Client: My target is a DUF5680 domain-containing protein: MGSKPSSSGPAASYVGGGAVRPSSRPGSHDVGHDEGEWRYLDSYYGGTDFLGQEAVWRAGTPAWVMNYYGRILRPDLTDAATAGAVIKQSLSALYREGRFLGGFEHRVGRYRYIDASDGTVGSFTGLERILVDGIEVYRLDYHGGLVRA

My starting nanobody, numbered sequentially along its chain, is: EVQLVESGGGLVEAGGSLRLSCVASGLTNDFIRMAWFRQVPGQEREFVSHIFVVDGDTYYADSVKGRFTISRDNAKNAMYLQMNELKPDDTAVYYCAARYLGRRLRFVEDKLDFWGQGTQVTVSS

Co-folded model of the target and the binder:
């Protein structure tokens, strides 16, 4: 049978994480996920600082997009691996609450993750930050929304 | 915080109909898929149908197309599955599920889904 979980029957479930994909542009890091008629791609450049775009397609037509730009502001106080772990725990907690946008704070040890946003899923802007003892060490600006043909 | 409660299951003769309901609370946005899955003991959960809340788009597993209809009442935050022409093979526990379509998913390892407790549907031959 096909090697893909979404090959024929179950088309509805949306799973986090996704799979590494070949670069779509020179030097990009791509992570994707397919579920039936739905396709998700996250394509970004960089590592410590990074800029990328997420997109969701429904039956081959783009439906939703988000641009983002993230930076380590204080490499003396954190690094990409530590910030990534804080982000992972914080976004998991955010989504367990049923949230999509900000208005959310989460504490991971000494780290304080703050996500603030304006707008709705249809059209939004936002800012993720991580603080260590009140000092901003990471920042990510984002914006996006639903798109129509 | 999100809770899903199913109802409407029961025993029905082959060829009959049932309507399942799922009432949701705690939903905070409409970029969400609501779905029905079913499970026979000892087997994996099987997708039945979903509806994308923001625009009402629907999708059905091949095994139920033309017999089952998913719908939603936005005012009541409720989802329904009308099951017609039921067959013994439709016997299962039916689960309501909701999945938020999240962002930054390379950082999220867990599924972003919520599940009800299930309701039994039994189709006698």
């Amino acid at each position: 049978m096909g090697s893909k979980p979404s090959s024929s029957g179950p088309a509805a479930s949306y799973v986090g994480g996704g799979a590494v994909r070949p670069s779509s542009r020179p030097g990009s890091h791509d992570v994707g996920h397919d579920e039936g008629e739905w396709r998700y791609l996250d394509s970004y450049y960089g590592g410590t600082d990074f800029l990328g775009q997420e997109a969701v397609w429904r039956a081959g037509t783009p439906a939703w997009v988000m641009n983002y730009y993230g930076r380590i502001l204080r490499p003396d106080l954190t690094d990409a691996a530590t910030a990534g772990a804080v982000i992972k725990q914080s976004l998991s907690a955010l989504y367990r609450e049923g949230r999509f946008l900000g208005g959310f704070e989460h504490r991971v040890g000494r780290y304080r993750y703050i996500d603030a946003s304006d707008g709705t899923v249809g059209s939004f802007t936002g800012l993720e930050r991580i603080l260590v003892d009140g000092i901003e060490v990471y920042r990510l600006d984002y914006h996006g929304g639903l798109v129509r043909a | 915080e999100v809770q899903l409660v199913e109802s409407g299951g029961g025993l029905v003769e082959a060829g009959g109909s049932l309507r399942l309901s799922c009432v949701a609370s705690g939903l905070t946005n409409d970029f969400i898929r609501m779905a029905w899955f079913r499970q026979v003991p000892g087997q994996e959960r099987e997708f039945v149908s979903h509806i994308f809340v923001v625009d009402g788009d629907t999708y059905y597993a091949d095994s139920v197309k033309g017999r089952f209809t998913i719908s939603r009442d936005n005012a009541k935050n409720a989802m329904y599955l009308q099951m017609n022409e039921l067959k013994p093979d439709d016997t299962a526990v039916y689960y309501c599920a909701a999945r938020y379509l999240g962002r930054r998913l390379r950082f999220v390892e867990d599924k972003l889904d919520f599940w009800g407790q299930g309701t039994q549907v039994t189709v006698s031959s």

How does it sit?

Consultant: Its CDR3 loop makes most of the contacts, reaching the target's strands, a helix and the loop around Gly17. CDR1 lies against target Phe100 and Val121, and CDR2 near target Trp38 and Arg58. All structures and binding effects here come from computation, not experiment.

Client: Take binder phenylalanine 52 to tyrosine, tyrosine 100 to serine and arginine 104 to lysine. The originals touch target Trp38, Gly98, and Glu54, Met66, Leu91 and Glu128, respectively. How does binding shift?

Consultant: It is predicted to shift downward, with no reliable placement of the binder. Shorter lysine may reach target Glu128 poorly, but any of the substitutions could be responsible. We keep the start.

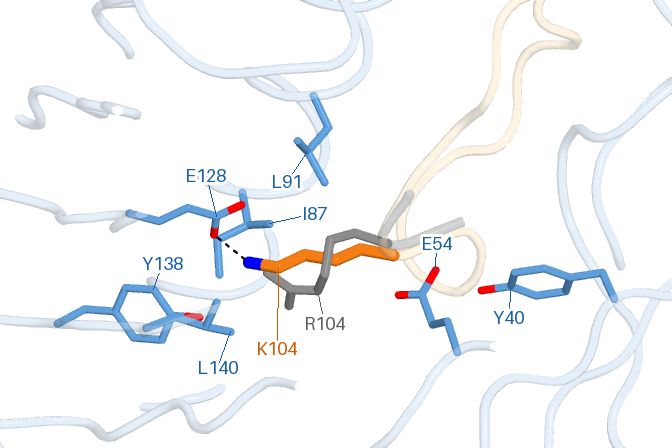
Arginine 104 to lysine near target Glu54 and Glu128, with the old side chain gray, the new orange and the target blue. In every panel, a dashed line is a polar contact in that particular model; some don't hold up in repeat predictions, and the text doesn't count them.

Client: Binder Phe31 rests on target Trp64, Phe100 and Val121, and binder Phe114 on target Arg96. Are phenylalanine 31 to tyrosine and phenylalanine 114 to leucine deleterious?

Consultant: No, together they are predicted to be neutral, so neither is kept. Tyr31 retains target Trp64 and Val121, while Leu114 finds no steady partner. The lost contacts seem dispensable.

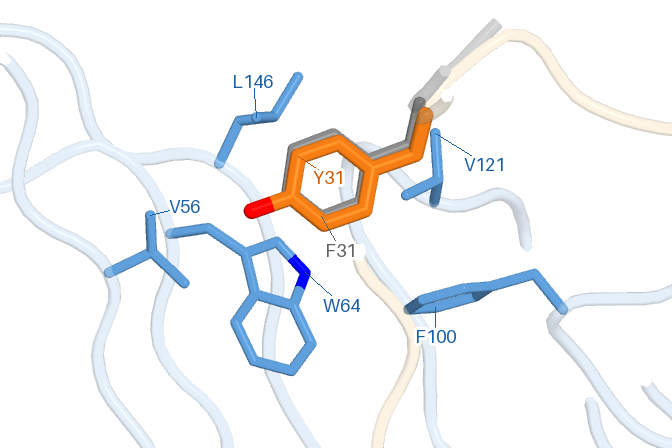
Phenylalanine 31 to tyrosine beside target Trp64, Phe100 and Val121.

Client: Binder Asp55 pairs with target Arg58, and binder Tyr59 grazes target Ala11 and Glu37. Which way do aspartate 55 to serine and tyrosine 59 to tryptophan move affinity?

Consultant: Neither way; predicted affinity is about unchanged, and the start stays. Trp59 lies against target Trp38 and Arg58, perhaps offsetting the lost salt bridge.

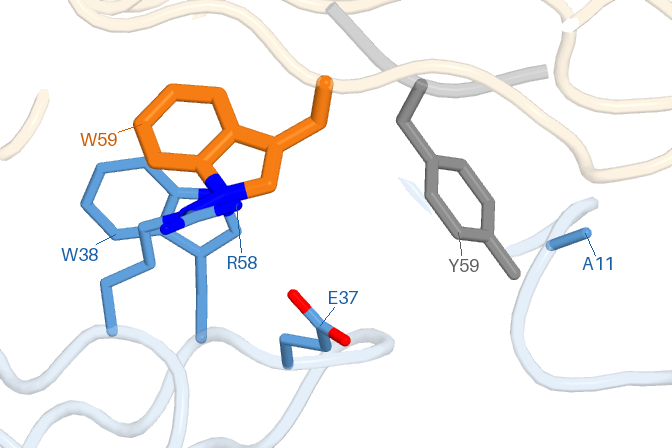
Tyrosine 59 to tryptophan near target Trp38 and Arg58.

Client: Consider binder histidine 50 to lysine, leucine 105 to proline and arginine 106 to leucine. His50 brushes target Ala11 and Trp38; Leu105 touches target Tyr14, Gly17 and Tyr40; Arg106 engages target Asp42, Tyr44 and Tyr68. What happens to the bound state?

Consultant: It is predicted to be destabilised, with no dependable pose, so we discard these. Proline cannot donate a backbone hydrogen bond and leucine cannot pair with target Asp42; either could matter.

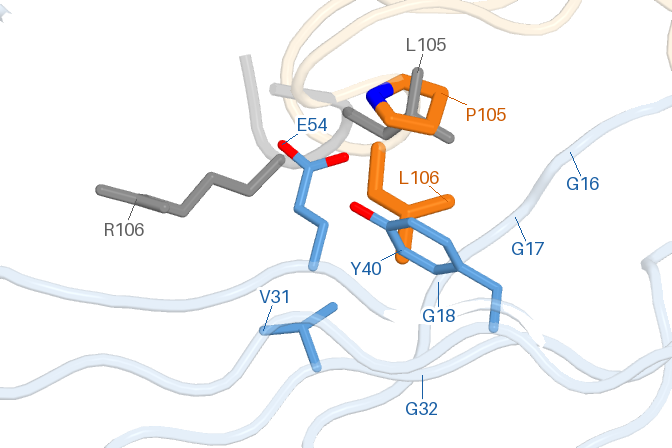
Leucine 105 to proline and arginine 106 to leucine near target Gly17, Val31 and Tyr40.

Client: Binder Arg99 touches target Ser13 and pairs with Glu35; binder Gly102 skims target Tyr14, Glu54, Tyr95 and Phe100. True or false: arginine 99 to phenylalanine with glycine 102 to isoleucine strengthens binding.

Consultant: True, predicted binding improves, making this the best design so far. Phe99 lies against target Glu35 and Ile102 against target Tyr95. Added nonpolar contact plausibly outweighs the salt bridge.

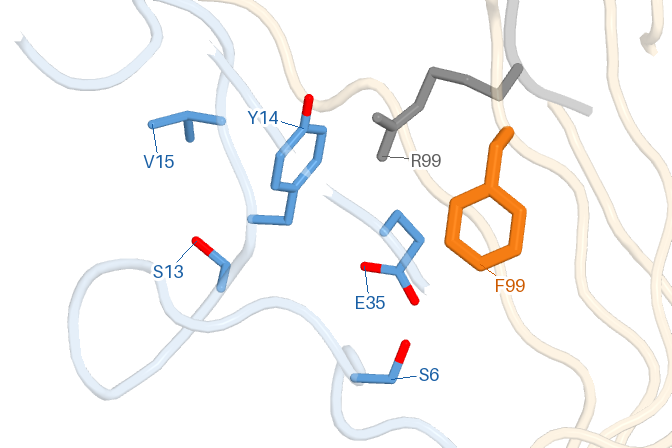
Arginine 99 to phenylalanine near target Ser13, Tyr14 and Glu35.

Client: On that design, how does binding shift with aspartate 30 to asparagine, arginine 33 to aspartate and aspartate 113 to alanine? Binder Asp30 has no steady partner, Arg33 touches target Glu35 and Trp38, and Asp113 touches target Tyr14.

Consultant: Upward, by prediction, and all are carried forward. Asp33 hydrogen-bonds to target Trp38, while Asn30 and Ala113 graze target Gly98 and Glu35, respectively. The new bond may help, as may removing negative charge near Glu35.

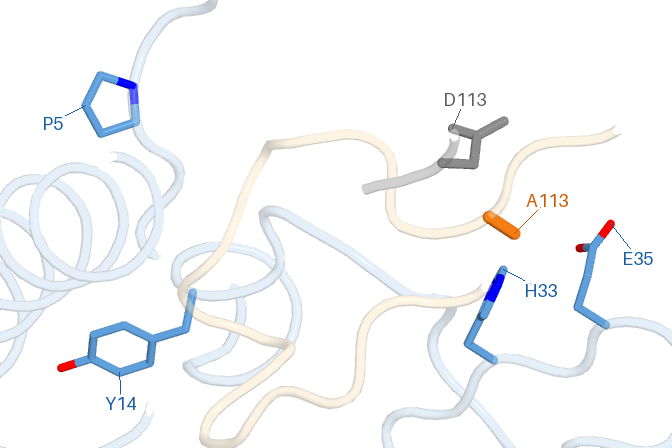
Aspartate 113 to alanine near target Tyr14, His33 and Glu35.

Client: Binder Thr28 shares a backbone hydrogen bond with target Gly98, while binder Asp57 has no lasting contact. Are threonine 28 to phenylalanine and aspartate 57 to tryptophan deleterious?

Consultant: Yes, strongly so in the prediction, and both are dropped. Neither ring finds a steady partner, the Gly98 bond disappears, and binder Phe31 leaves target Phe100. CDR1 may be displaced.

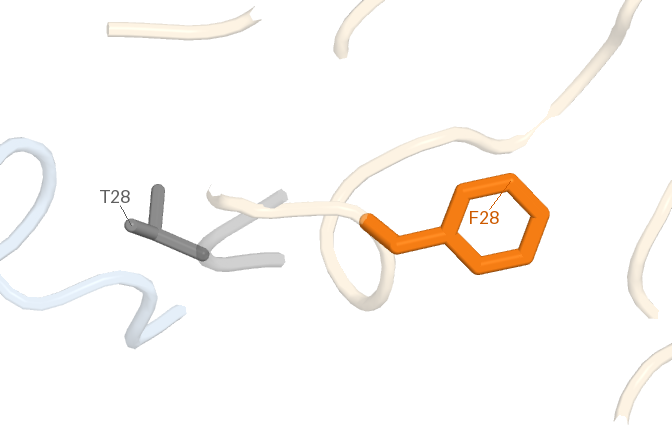
Threonine 28 to phenylalanine, with the old binder laid onto the new pose and no target residue close enough to draw.

Client: Predict the effect of binder valine 54 to isoleucine, tyrosine 100 to arginine and glutamate 109 to glycine. Val54 touches target Val121 and Leu146, Tyr100 lacks a steady partner, and Glu109 pairs with target Lys88.

Consultant: Affinity is likely unchanged, so none is adopted. Ile54 keeps the same partners, but the salt bridge goes and the pose shifts, with contacts gained and lost that may cancel.

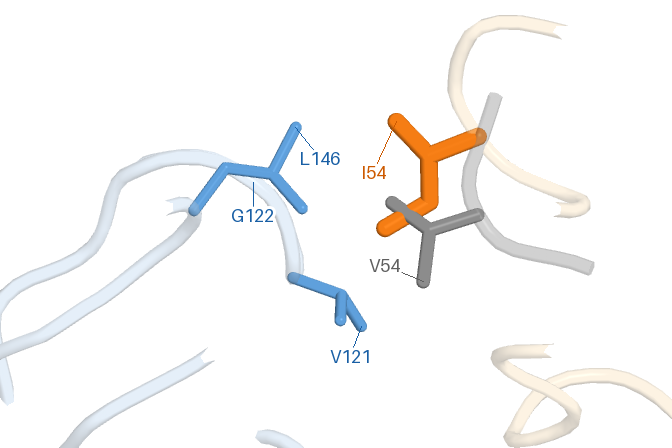
Valine 54 to isoleucine beside target Val121 and Leu146.

Client: Binder Leu101 touches target Phe100; Leu105, target Gly17 and Tyr40; Phe107, target Gly84, Ile87, Lys88 and Leu91. How do leucine 101 to phenylalanine, leucine 105 to tyrosine and phenylalanine 107 to tyrosine affect the bound state?

Consultant: It is greatly destabilised in the model, with no credible pose, and we keep none. Each side chain grows, so crowding is plausible.

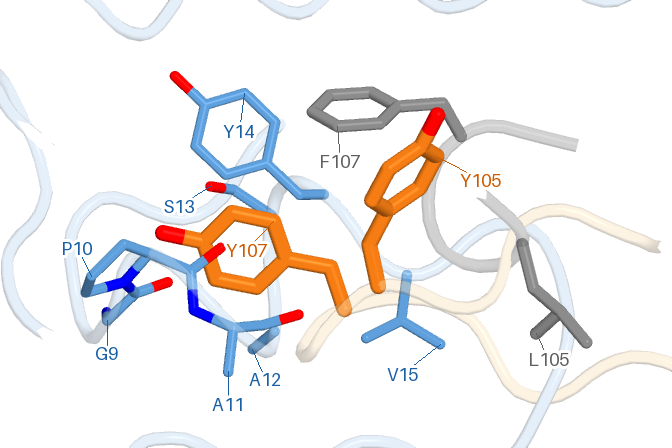
Leucine 105 to tyrosine and phenylalanine 107 to tyrosine, laid onto the earlier pose, with target Gly9 through Val15.

Client: Binder Thr28 and Phe107 retain those contacts, and Tyr59 hydrogen-bonds to target Arg58. True or false: threonine 28 to serine, tyrosine 59 to asparagine and phenylalanine 107 to glycine strengthen binding.

Consultant: False; predicted binding gets far weaker, the placement is uncertain, and all are discarded. Glycine removes the ring lying against the target's helix, a plausible but unisolated cause.

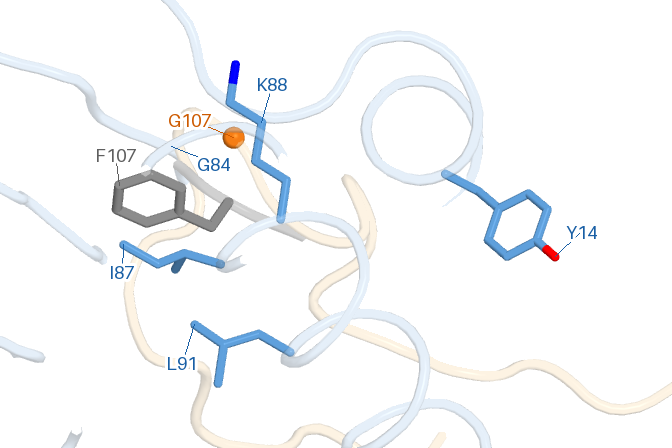
Phenylalanine 107 to glycine beside target Ile87, Lys88 and Leu91.

Client: Binder Phe31 touches target Phe100 and Val121, and Asp110 brushes target Ser92 and Arg96. How does binding shift with phenylalanine 31 to isoleucine and aspartate 110 to glutamate?

Consultant: It is predicted to shift upward, giving a new best design so far. Ile31 has no steady contact, but binder Asn30 now meets target Phe100, and Glu110 reaches target Tyr95. Glutamate's extra length may help, as may CDR1's repacking.

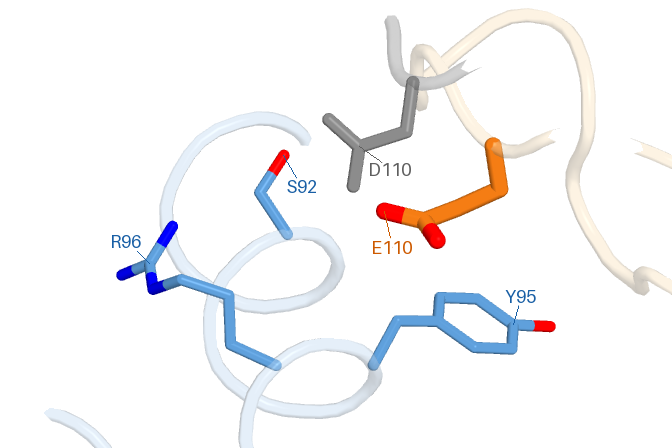
Aspartate 110 to glutamate near target Ser92, Tyr95 and Arg96.

Client: Binder Ile32 now touches target Trp38, and Ala113 target Glu35. Are isoleucine 32 to leucine and alanine 113 to valine deleterious?

Consultant: No; they are predicted to be advantageous, and both are kept. Leu32 meets target Trp64, while Val113 covers target Glu35 and Trp38. These nonpolar shapes probably fit the tryptophans better.

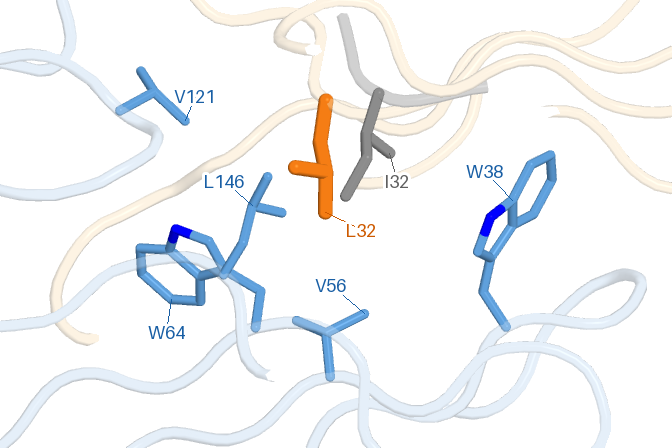
Isoleucine 32 to leucine near target Trp38, Trp64 and Val121.

Client: Binder Leu27 lies along target Arg96, Glu97 and Gly98, and Leu32 on target Trp64. Which way do leucine 27 to tryptophan and leucine 32 to valine move affinity?

Consultant: Downward; affinity likely drops, so the leucines stay. Trp27 adds no partners, Val32 trades target Trp64 for Val121, and binder Arg103 loses its salt bridge with target Glu128. Valine may be too short here.

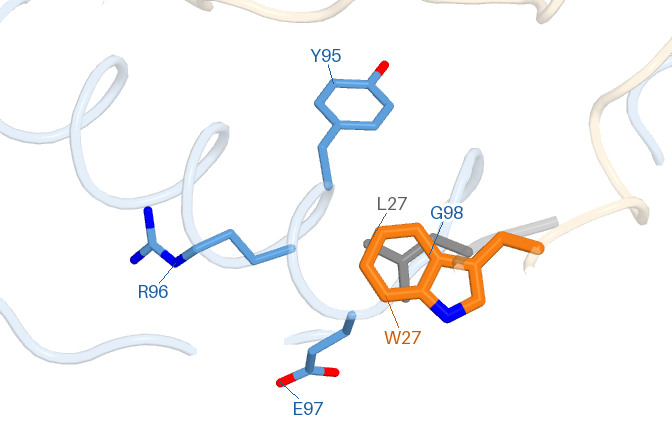
Leucine 27 to tryptophan beside target Arg96, Glu97 and Gly98.

Client: Binder Asn29 grazes target Gly98, and Val54 touches target Val121 and Leu146. What do asparagine 29 to serine and valine 54 to isoleucine do to the bound state?

Consultant: It is essentially unaltered in the prediction, and neither is retained. Ser29 hydrogen-bonds to target Gly98, while binder Glu109 loses its bond to target Tyr14. Ile54 again keeps valine's partners, suggesting either fits.

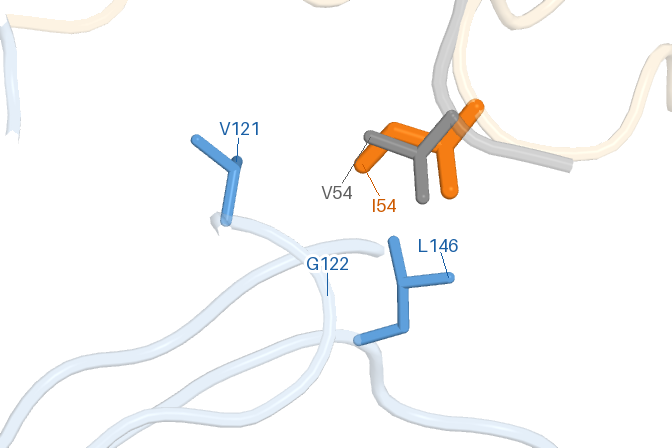
Valine 54 to isoleucine near target Val121, Gly122 and Leu146.

Client: Binder His50 hydrogen-bonds to target Arg58. Binder Arg103 pairs with target Asp115 and Glu128 and contacts Met66, Tyr95, Phe100 and Tyr142. True or false: histidine 50 to phenylalanine with arginine 103 to serine strengthens binding.

Consultant: False; predicted binding is far weaker, with no trustworthy pose, so both go. Serine lacks arginine's reach and charge, and phenylalanine lacks histidine's hydrogen bonding; either loss could contribute.

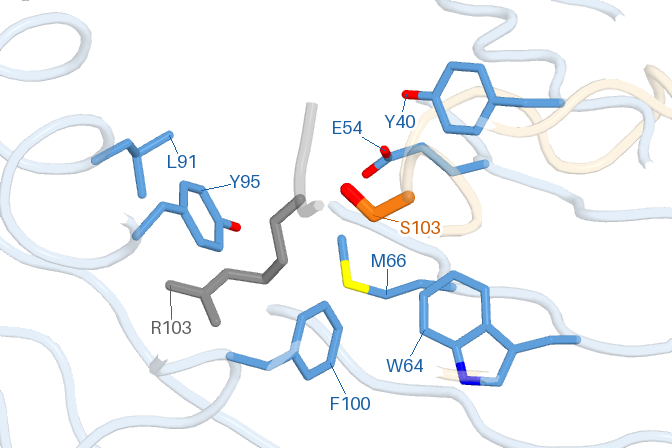
Arginine 103 to serine, laid onto the earlier pose, near target Met66, Tyr95 and Phe100.

Client: Binder Val53 has no steady partner, Glu109 contacts target Tyr14 and Gly16, and Val113 target Glu35 and Trp38. How does binding shift with valine 53 to tryptophan, glutamate 109 to glycine and valine 113 to alanine?

Consultant: Downward, by prediction, so none is kept. Trp53 finds no partner, Gly109 only skims target Gly17, and Ala113 loses target Trp38. Gly109 also appeared in a neutral design, which points tentatively to the other substitutions.

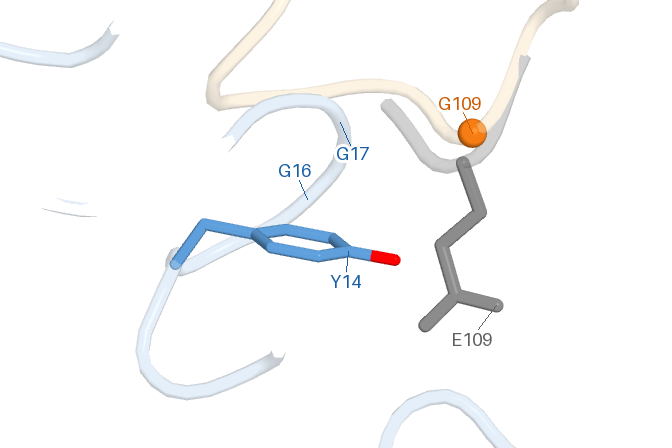
Glutamate 109 to glycine near target Tyr14, Gly16 and Gly17.

Client: Which design is best overall?

Consultant: The one that introduced binder Leu32 and Val113. It is predicted to bind far better than the start, with a confidently modelled interface: EVQLVESGGGLVEAGGSLRLSCVASGLTNNILDMAWFRQVPGQEREFVSHIFVVDGDTYYADSVKGRFTISRDNAKNAMYLQMNELKPDDTAVYYCAAFYLIRRLRFVEEKLVFWGQGTQVTVSS

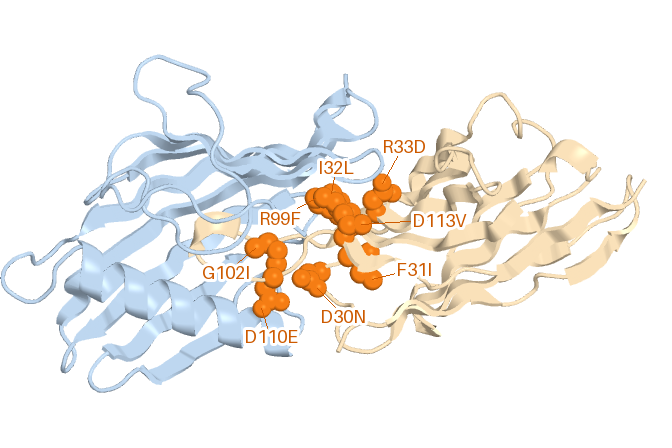
The final complex, target pale blue and binder pale orange, with side chains that differ from the start as orange spheres.

Client: What does this target want from a binder?

Consultant: The predictions favor arginines at binder 103, 104 and 106, facing target Asp115, Glu128 and Asp42, with Leu105 against target Gly17 and Tyr40, and Phe107 on the helix. Around that core they favor nonpolar side chains: Phe99 and Val113 on target Trp38, Leu32 on target Trp64, Ile102 on target Tyr95, and valine or isoleucine at 54. Binder Asp33 supplies a hydrogen bond to target Trp38, and Glu110 reaches target Tyr95.

Substitutions came in groups, so individual credit remains uncertain. Still, the predictions argue against replacing binder residues 103 to 107 or His50, and against adding large rings where they gain no partner, as at 27, 28, 53 and 57.